# A nanobody against the toxin HicA

Near the end of one helix in the bacterial toxin HicA sits a phenylalanine, with a histidine just before it and another phenylalanine just after. Our nanobody is modelled over this aromatic stretch.

Here is the target: MHVVARIDKTVAAMRNAPQNISYNDLHSVCVHFFGEPRQSGTSHAVFKTPWPGDPRVNIQKSKGGKAKPYQVRQVLKAIDKLNEEQT

And here is the starting nanobody: QVQLVQSGGGLVQAGGSLRLSCAASVRGFRIYIMGWYRQAPGKQRELVADITGNGNTNYADSGKGRFTISRDNAKNTVYLQMNRLKPEDTAVYYCHARLAGLPGNDAWGQGTQVTVSS

Structure prediction before any mutation:
């Protein structure tokens, strides 16, 4: 699966089933939208946003290599905010 | 509203090369996925190549190894270098821009005819 197609599918899956998103897929989506993280480790990453405060873009690996669902939803809010500023 | 203005194209003999360019009038060009599509008469528009703001590329099989997509984020411009052109590459080529995860917000350039003679 090509990088672009994978990002599209991941964002769609985040909206449909945030509890089933792998950490690695969420990380790739965040890099696409927000660039390289300002802090990261093997199981967490913190990204800068172009706005002060919320929504923030912080992600953590949890059970089974999945991302935490509330962080998936927070990332979606940040993506929607970025996209609205373009449209 | 994204505006895409294409340049390049034309008539070329088989084995030749062309470079297509597309300038985008947008804020935040880096987060757009840029691409090139083509449509031959009687066929559906098909992806040729796309590229993320981070430089990750994807190529359709028909042009793989012959075509190179690139972008210059400082100039808001995406390019398609087409080498070793074949008559089968004859089509109208379209620049394309979109944001990932936001269906229905595709922007298209005006189209450029590429004709490859044998």
């Amino acid at each position: 699966m090509h990088v672009v197609a994978r990002i599209d599918k991941t964002v769609a899956a985040m909206r449909n089933a945030p509890q089933n998103i792998s950490y690695n897929d969420l990380h790739s989506v965040c890099v696409h939208f927000f660039g390289e993280p300002r802090q990261s480790g093997t199981s967490h990453a913190v990204f800068k946003t172009p706005w002060p405060g919320d929504p923030r873009v912080n992600i953590q690996k949890s059970k089974g290599g999945k991302a935490k669902p509330y962080q998936v939803r927070q990332v979606l809010k940040a993506i929607d905010k970025l996209n609205e500023e373009q449209t | 509203q994204v505006q895409l203005v294409q340049s390049g194209g034309g008539l070329v003999q088989a084995g030749g090369s062309l470079r297509l360019s597309c300038a985008a009038s947008v804020r935040g060009f880096r987060i757009y996925i840029m691409g090139w599509y083509r449509q031959a008469p009687g066929k559906q528009r098909e992806l040729v190549a796309d590229i993320t703001g981070n430089g990750n590329t994807n190529y359709a099989d028909s042009g793989k190894g012959r075509f190179t997509i690139s972008r210059d984020n400082a100039k808001n411009t995406v390019y398609l270098q087409m080498n070793r052109l074949k008559p089968e590459d004859t089509a109208v080529y379209y620049c394309h821009a979109r944001l990932a995860g936001l269906p229905g917000n595709d922007a298209w350039g005006q189209g450029t005819q590429v004709t490859v003679s044998s």

Numbering runs sequentially along each chain, with no antibody scheme. Every structure here is computed, and every verdict on binding derives from those structures rather than from measurement. We compare each mutant with the best design so far, which we call the parent.

## CDR3, CDR1 and the target's helices

We begin with A100M. The binder's Ala100, in CDR3, lies lightly against the target's Ile7, Asp8, His32, Phe33 and Asn83. The swap sharply weakens predicted affinity. No reliable pose emerges, and with neighbours on so many sides, there is probably no room for methionine.

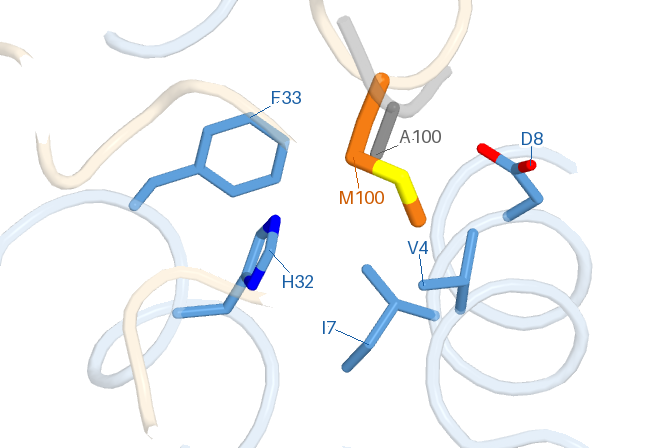
A100M among the target's Val4, Ile7, Asp8, His32 and Phe33, with the old side chain gray, the new one orange and target residues blue. Only one of the repeated predictions is pictured each time, with dashes for its possible hydrogen bonds; the text follows the consensus of the predictions, so the two can differ.

Next is N105D, at a CDR3 asparagine that only brushes the target's Thr87. In the model, it appears to compromise binding, and the pose becomes uncertain. The added negative charge may matter, but so faint a contact explains little.

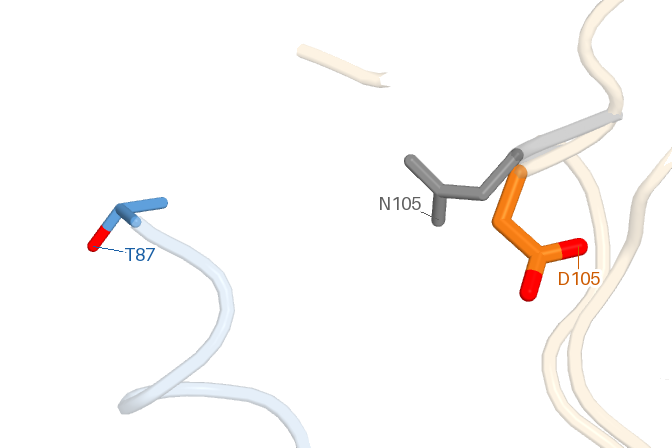
N105D beside the target's Thr87.

In CDR1, I33M replaces an isoleucine resting on the target's Val4 and His32. The computed call is worse, again without a trustworthy pose. Both side chains are hydrophobic, so the compact, branched shape of isoleucine may be what fits here.

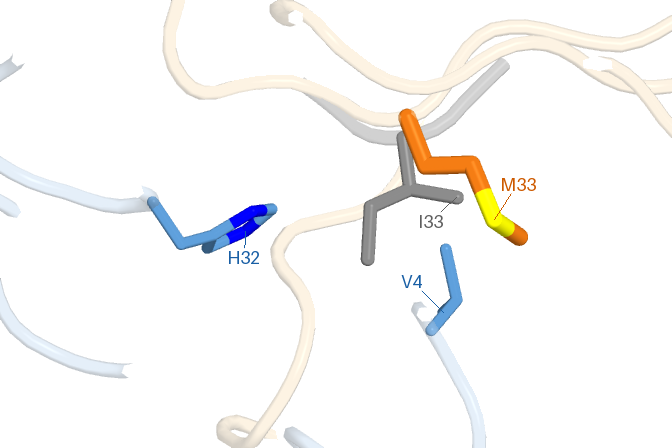
I33M with the target's Val4 and His32.

Now take Y32Q, L99Q and L102I together. The binder's Tyr32 leans on the target's Gln86, and both leucines lean on its Asn83. With these swaps applied, predicted binding weakens greatly. The mutant has no dependable pose. Lost packing along this helix is plausible, though we cannot single out a swap.

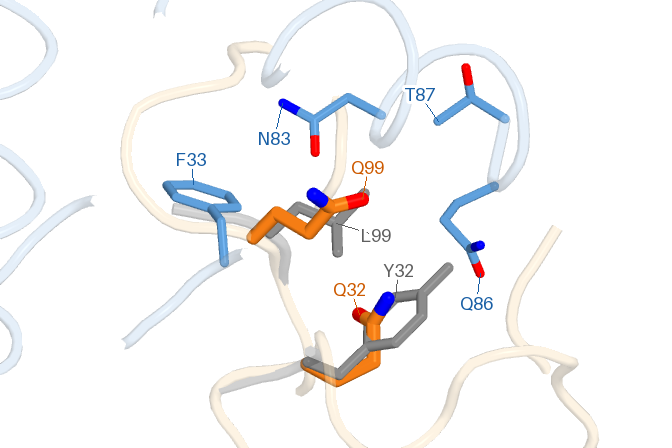
L99Q and Y32Q laid onto the parent's pose, near the target's Phe33, Asn83, Gln86 and Thr87.

G101R puts arginine in place of a glycine whose backbone hydrogen-bonds to the target's Asp8. Should the binder carry it, affinity is expected to fall steeply. The complex cannot be placed with confidence. An acid nearby might seem to suit arginine, but the loop probably needs glycine's small size or backbone freedom.

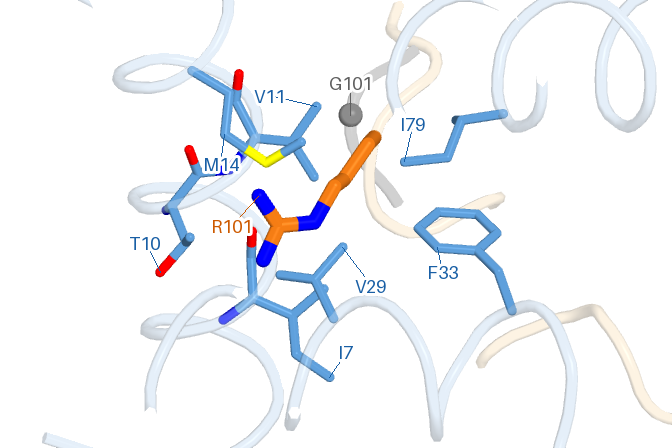
G101R laid onto the parent's pose, among the target's Ile7, Val11, Met14, Phe33 and Ile79.

## Along the C-terminal helix

Still on the starting design, we try Y32W, changing the ring that rests on the target's Gln86. This improves predicted affinity and gives us a new parent. Tryptophan keeps that contact, and the backbone of the binder's Ala100 gains a hydrogen bond to the target's Asn83. The broader ring may cover the glutamine better and help seat CDR3.

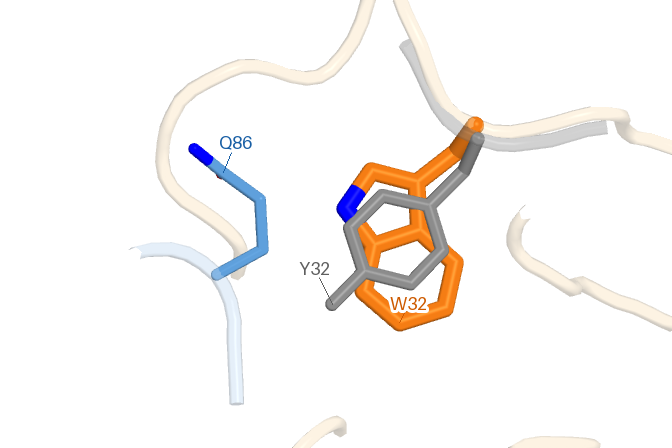
Y32W against the target's Gln86.

The next mutant combines G28K, I31L and N56R. The binder's Gly28 grazes the target's Gln86, Ile31 sits against the target's Phe33, Leu82 and Gln86, and Asn56 meets the target's Val3. In the prediction, the combination appears to compromise binding badly. No credible pose remains. Added positive charge or a reshaped hydrophobic contact could be responsible, and we cannot separate them.

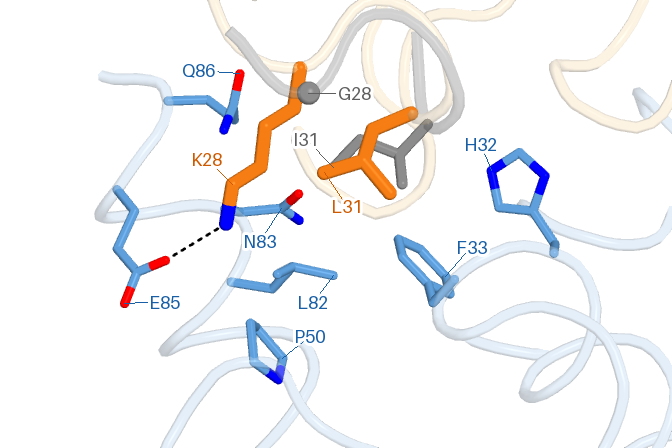
I31L and G28K near the target's His32, Phe33, Leu82, Glu85 and Gln86.

L99N changes a CDR3 leucine lying across the target's Asn83 and Gln86. The computed call is far better, and this becomes the parent. The new asparagine hydrogen-bonds to the target's Asn83, so a short amide seems to suit this polar spot. The binder's Ala100 gives up its own bond to Asn83 and settles against the target's Ile7, while the binder's Arg98 packs against the target's Asp8. At the target's Gln86, the binder's Arg27 gains contact as Ile31 loses it.

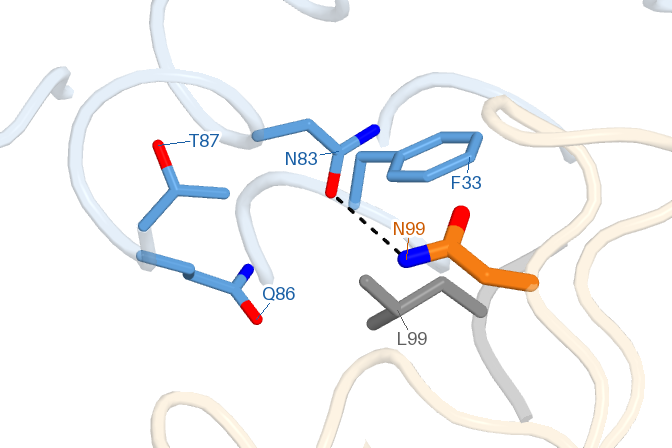
L99N with the target's Phe33, Asn83, Gln86 and Thr87.

## Around the N-terminal stretch

Now come R27I, N56L and N58F. The binder's Arg27 touches the target's Gln86, while in CDR2, Asn56 touches the target's Val3, and Asn58 its His2 and Val4. With these applied, modelled binding strengthens, and we carry all three forward. Ile27 hardly reaches the target, but Leu56 covers both valines, and Phe58 lies against His2, joined by the framework's Leu47. Hydrophobic cover for this patch is a likely reason, though no swap is tested alone.

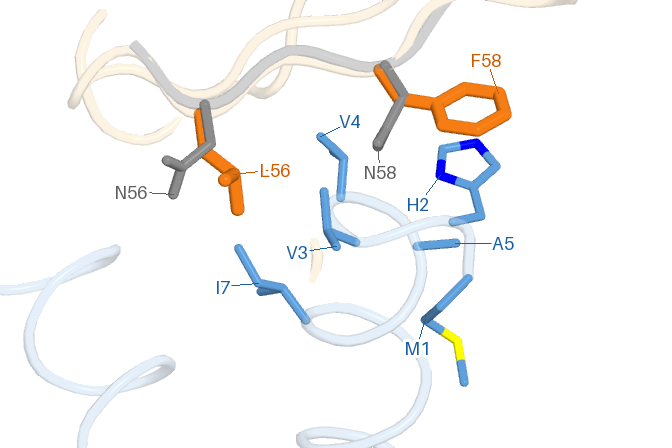
N58F and N56L beside the target's Met1, His2, Val3 and Val4.

D50E lengthens a CDR2 aspartate that rests on the target's Val4. Should the binder carry it, predicted affinity holds about steady, so we keep the parent. Glutamate retains Val4 and also packs and hydrogen-bonds with the target's His2. Perhaps ordering a longer side chain costs what the new bond earns.

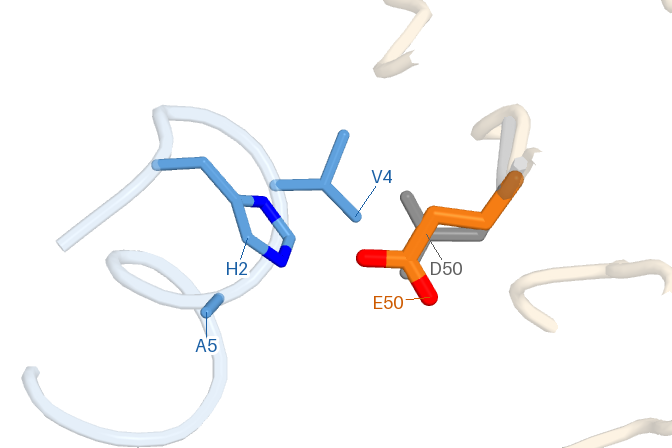
D50E with the target's His2, Val4 and Ala5.

L56P replaces the leucine spanning the target's Val3 and Val4. This weakens predicted affinity. Proline only skims Val4, and the binder's Leu47 loses the target's His2. Proline probably lacks the reach, and its ring may also distort CDR2.

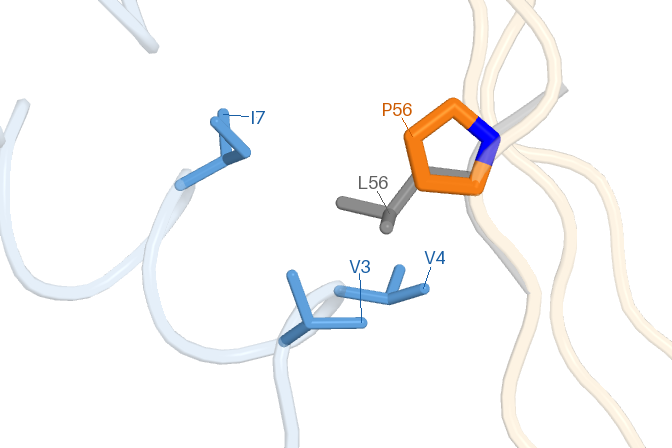
L56P near the target's Val3, Val4 and Ile7.

I33R returns us to the binder's isoleucine on the target's Val4 and His32. In the model, it appears to compromise binding severely, leaving no reliable pose. As with methionine, a long, flexible side chain seems to fit poorly, and here a charge would have to be buried too.

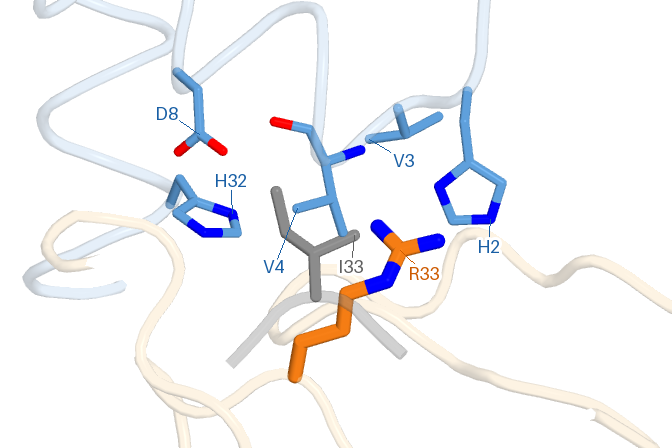
I33R among the target's His2, Val3, Val4, Asp8 and His32.

## The aromatic stretch and its flanks

I31V trims a residue that packs against the target's Phe33 and Leu82 and bonds through its backbone to the target's His32. The computed call is no real difference, and the parent stays. Valine loses Leu82 but keeps the other contacts, which suggests that they matter more.

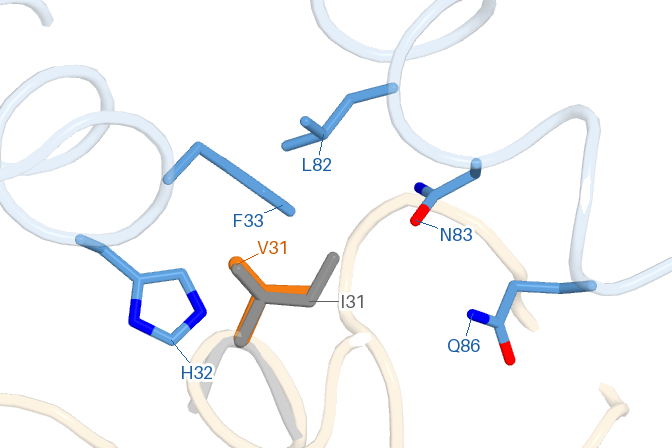
I31V with the target's His32, Phe33, Leu82, Asn83 and Gln86.

D50S shortens the binder's aspartate on the target's Val4. With it applied, modelled binding weakens greatly. Serine scarcely reaches the target's His2 or Val4. Since glutamate is tolerated, the position seems to need enough length, a negative charge, or both.

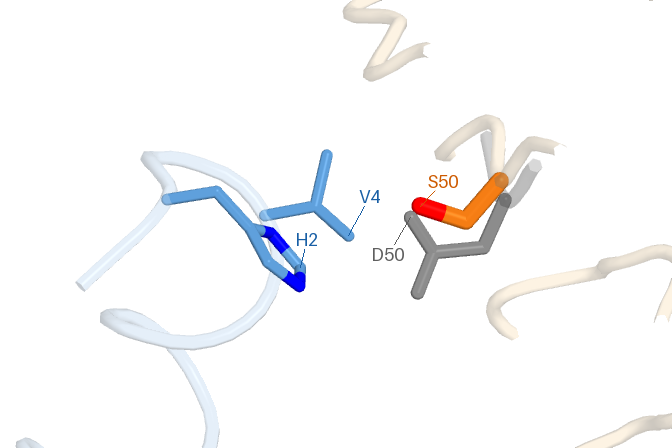
D50S beside the target's His2 and Val4.

In CDR3 we combine N99Y, A100S and L102Y. The binder's Asn99 hydrogen-bonds to the target's Asn83, Leu102 packs against that same residue, and Ala100 nestles among the target's Ile7, Asp8 and Phe33. Should the binder carry these swaps, affinity is expected to drop a long way.

Tyr99 lies on the target's Asn83 and Gln86 without the hydrogen bond. Ser100 bonds to the target's Asp8 but leaves Phe33, and Tyr102 bonds to the target's Asp80 and Ile79 backbone. Meanwhile the binder's Asp50, Thr52 and Leu56 all lose the target's Val4. The new bonds may come at the price of shifting the whole binder, though no swap can be blamed alone.

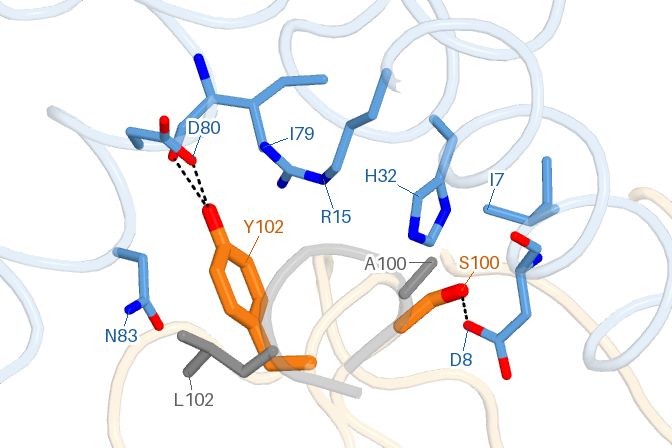
A100S and L102Y among the target's Ile7, Asp8, Ile79, Asp80 and Asn83.

Consider R30K, T57S and F58A. The binder's Arg30 hydrogen-bonds to the backbone of the target's His32 and Phe33, Thr57 brushes the target's Val3 and Val4, and Phe58 rests on its His2. Together the swaps sharply weaken predicted affinity.

Lys30 loses the backbone bonds, and Ser57 and Ala58 make only glancing contact. The binder's Thr52 and Leu56 slip off the target's Val4, and Ala100 leaves the target's Phe33. Arginine's forked tip suits the exposed carbonyls at a helix end, so its loss may contribute, as may the missing ring.

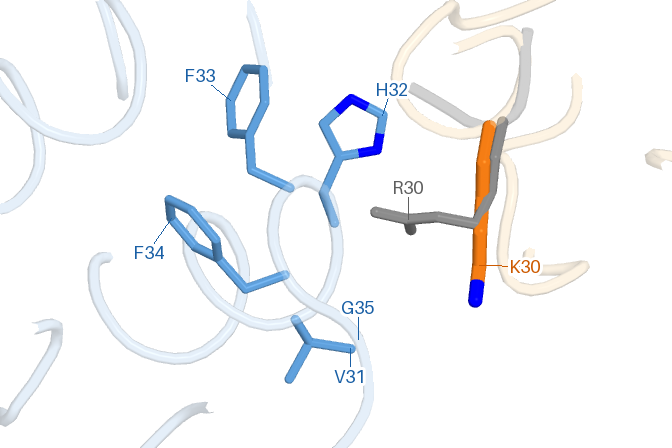
R30K near the target's Val31, His32, Phe33, Phe34 and Gly35.

## What HicA wants from a binder

The best design carries R27I, Y32W, N56L, N58F and L99N. It has a confidently modelled interface and is predicted to bind far better than the start.

Its sequence is: QVQLVQSGGGLVQAGGSLRLSCAASVIGFRIWIMGWYRQAPGKQRELVADITGNGLTFYADSGKGRFTISRDNAKNTVYLQMNRLKPEDTAVYYCHARNAGLPGNDAWGQGTQVTVSS

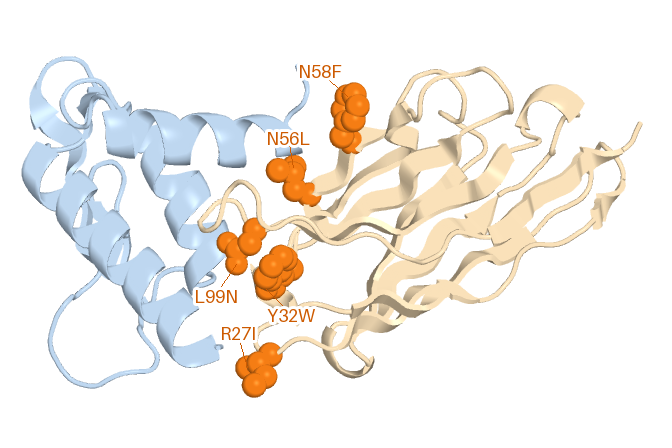
The final complex, with the target pale blue, the binder pale orange and side chains that differ from the start as orange spheres.

In the middle of the site, the predictions favor compact side chains: the binder's Ala100 against the target's Ile7 and Phe33, Ile33 against the target's Val4 and His32, and isoleucine or valine at binder position 31. They also favor keeping the binder's Gly101, whose backbone now bonds to the target's Arg15.

Around that core, they favor matched polar partners, most clearly the binder's Asn99 for the target's Asn83. The modelled interface also retains the binder's Arg98 in a salt bridge with the target's Asp8, and Arg30 on the backbone of the target's His32 and Phe33. Tryptophan is preferred to tyrosine at binder position 32.

Over the target's His2, Val3 and Val4, the predictions favor hydrophobic cover from the binder's Leu56 and Phe58, with aspartate or glutamate at position 50. They disfavor long side chains at binder positions 33, 100 and 101, serine at 50, proline at 56 and aspartate at 105.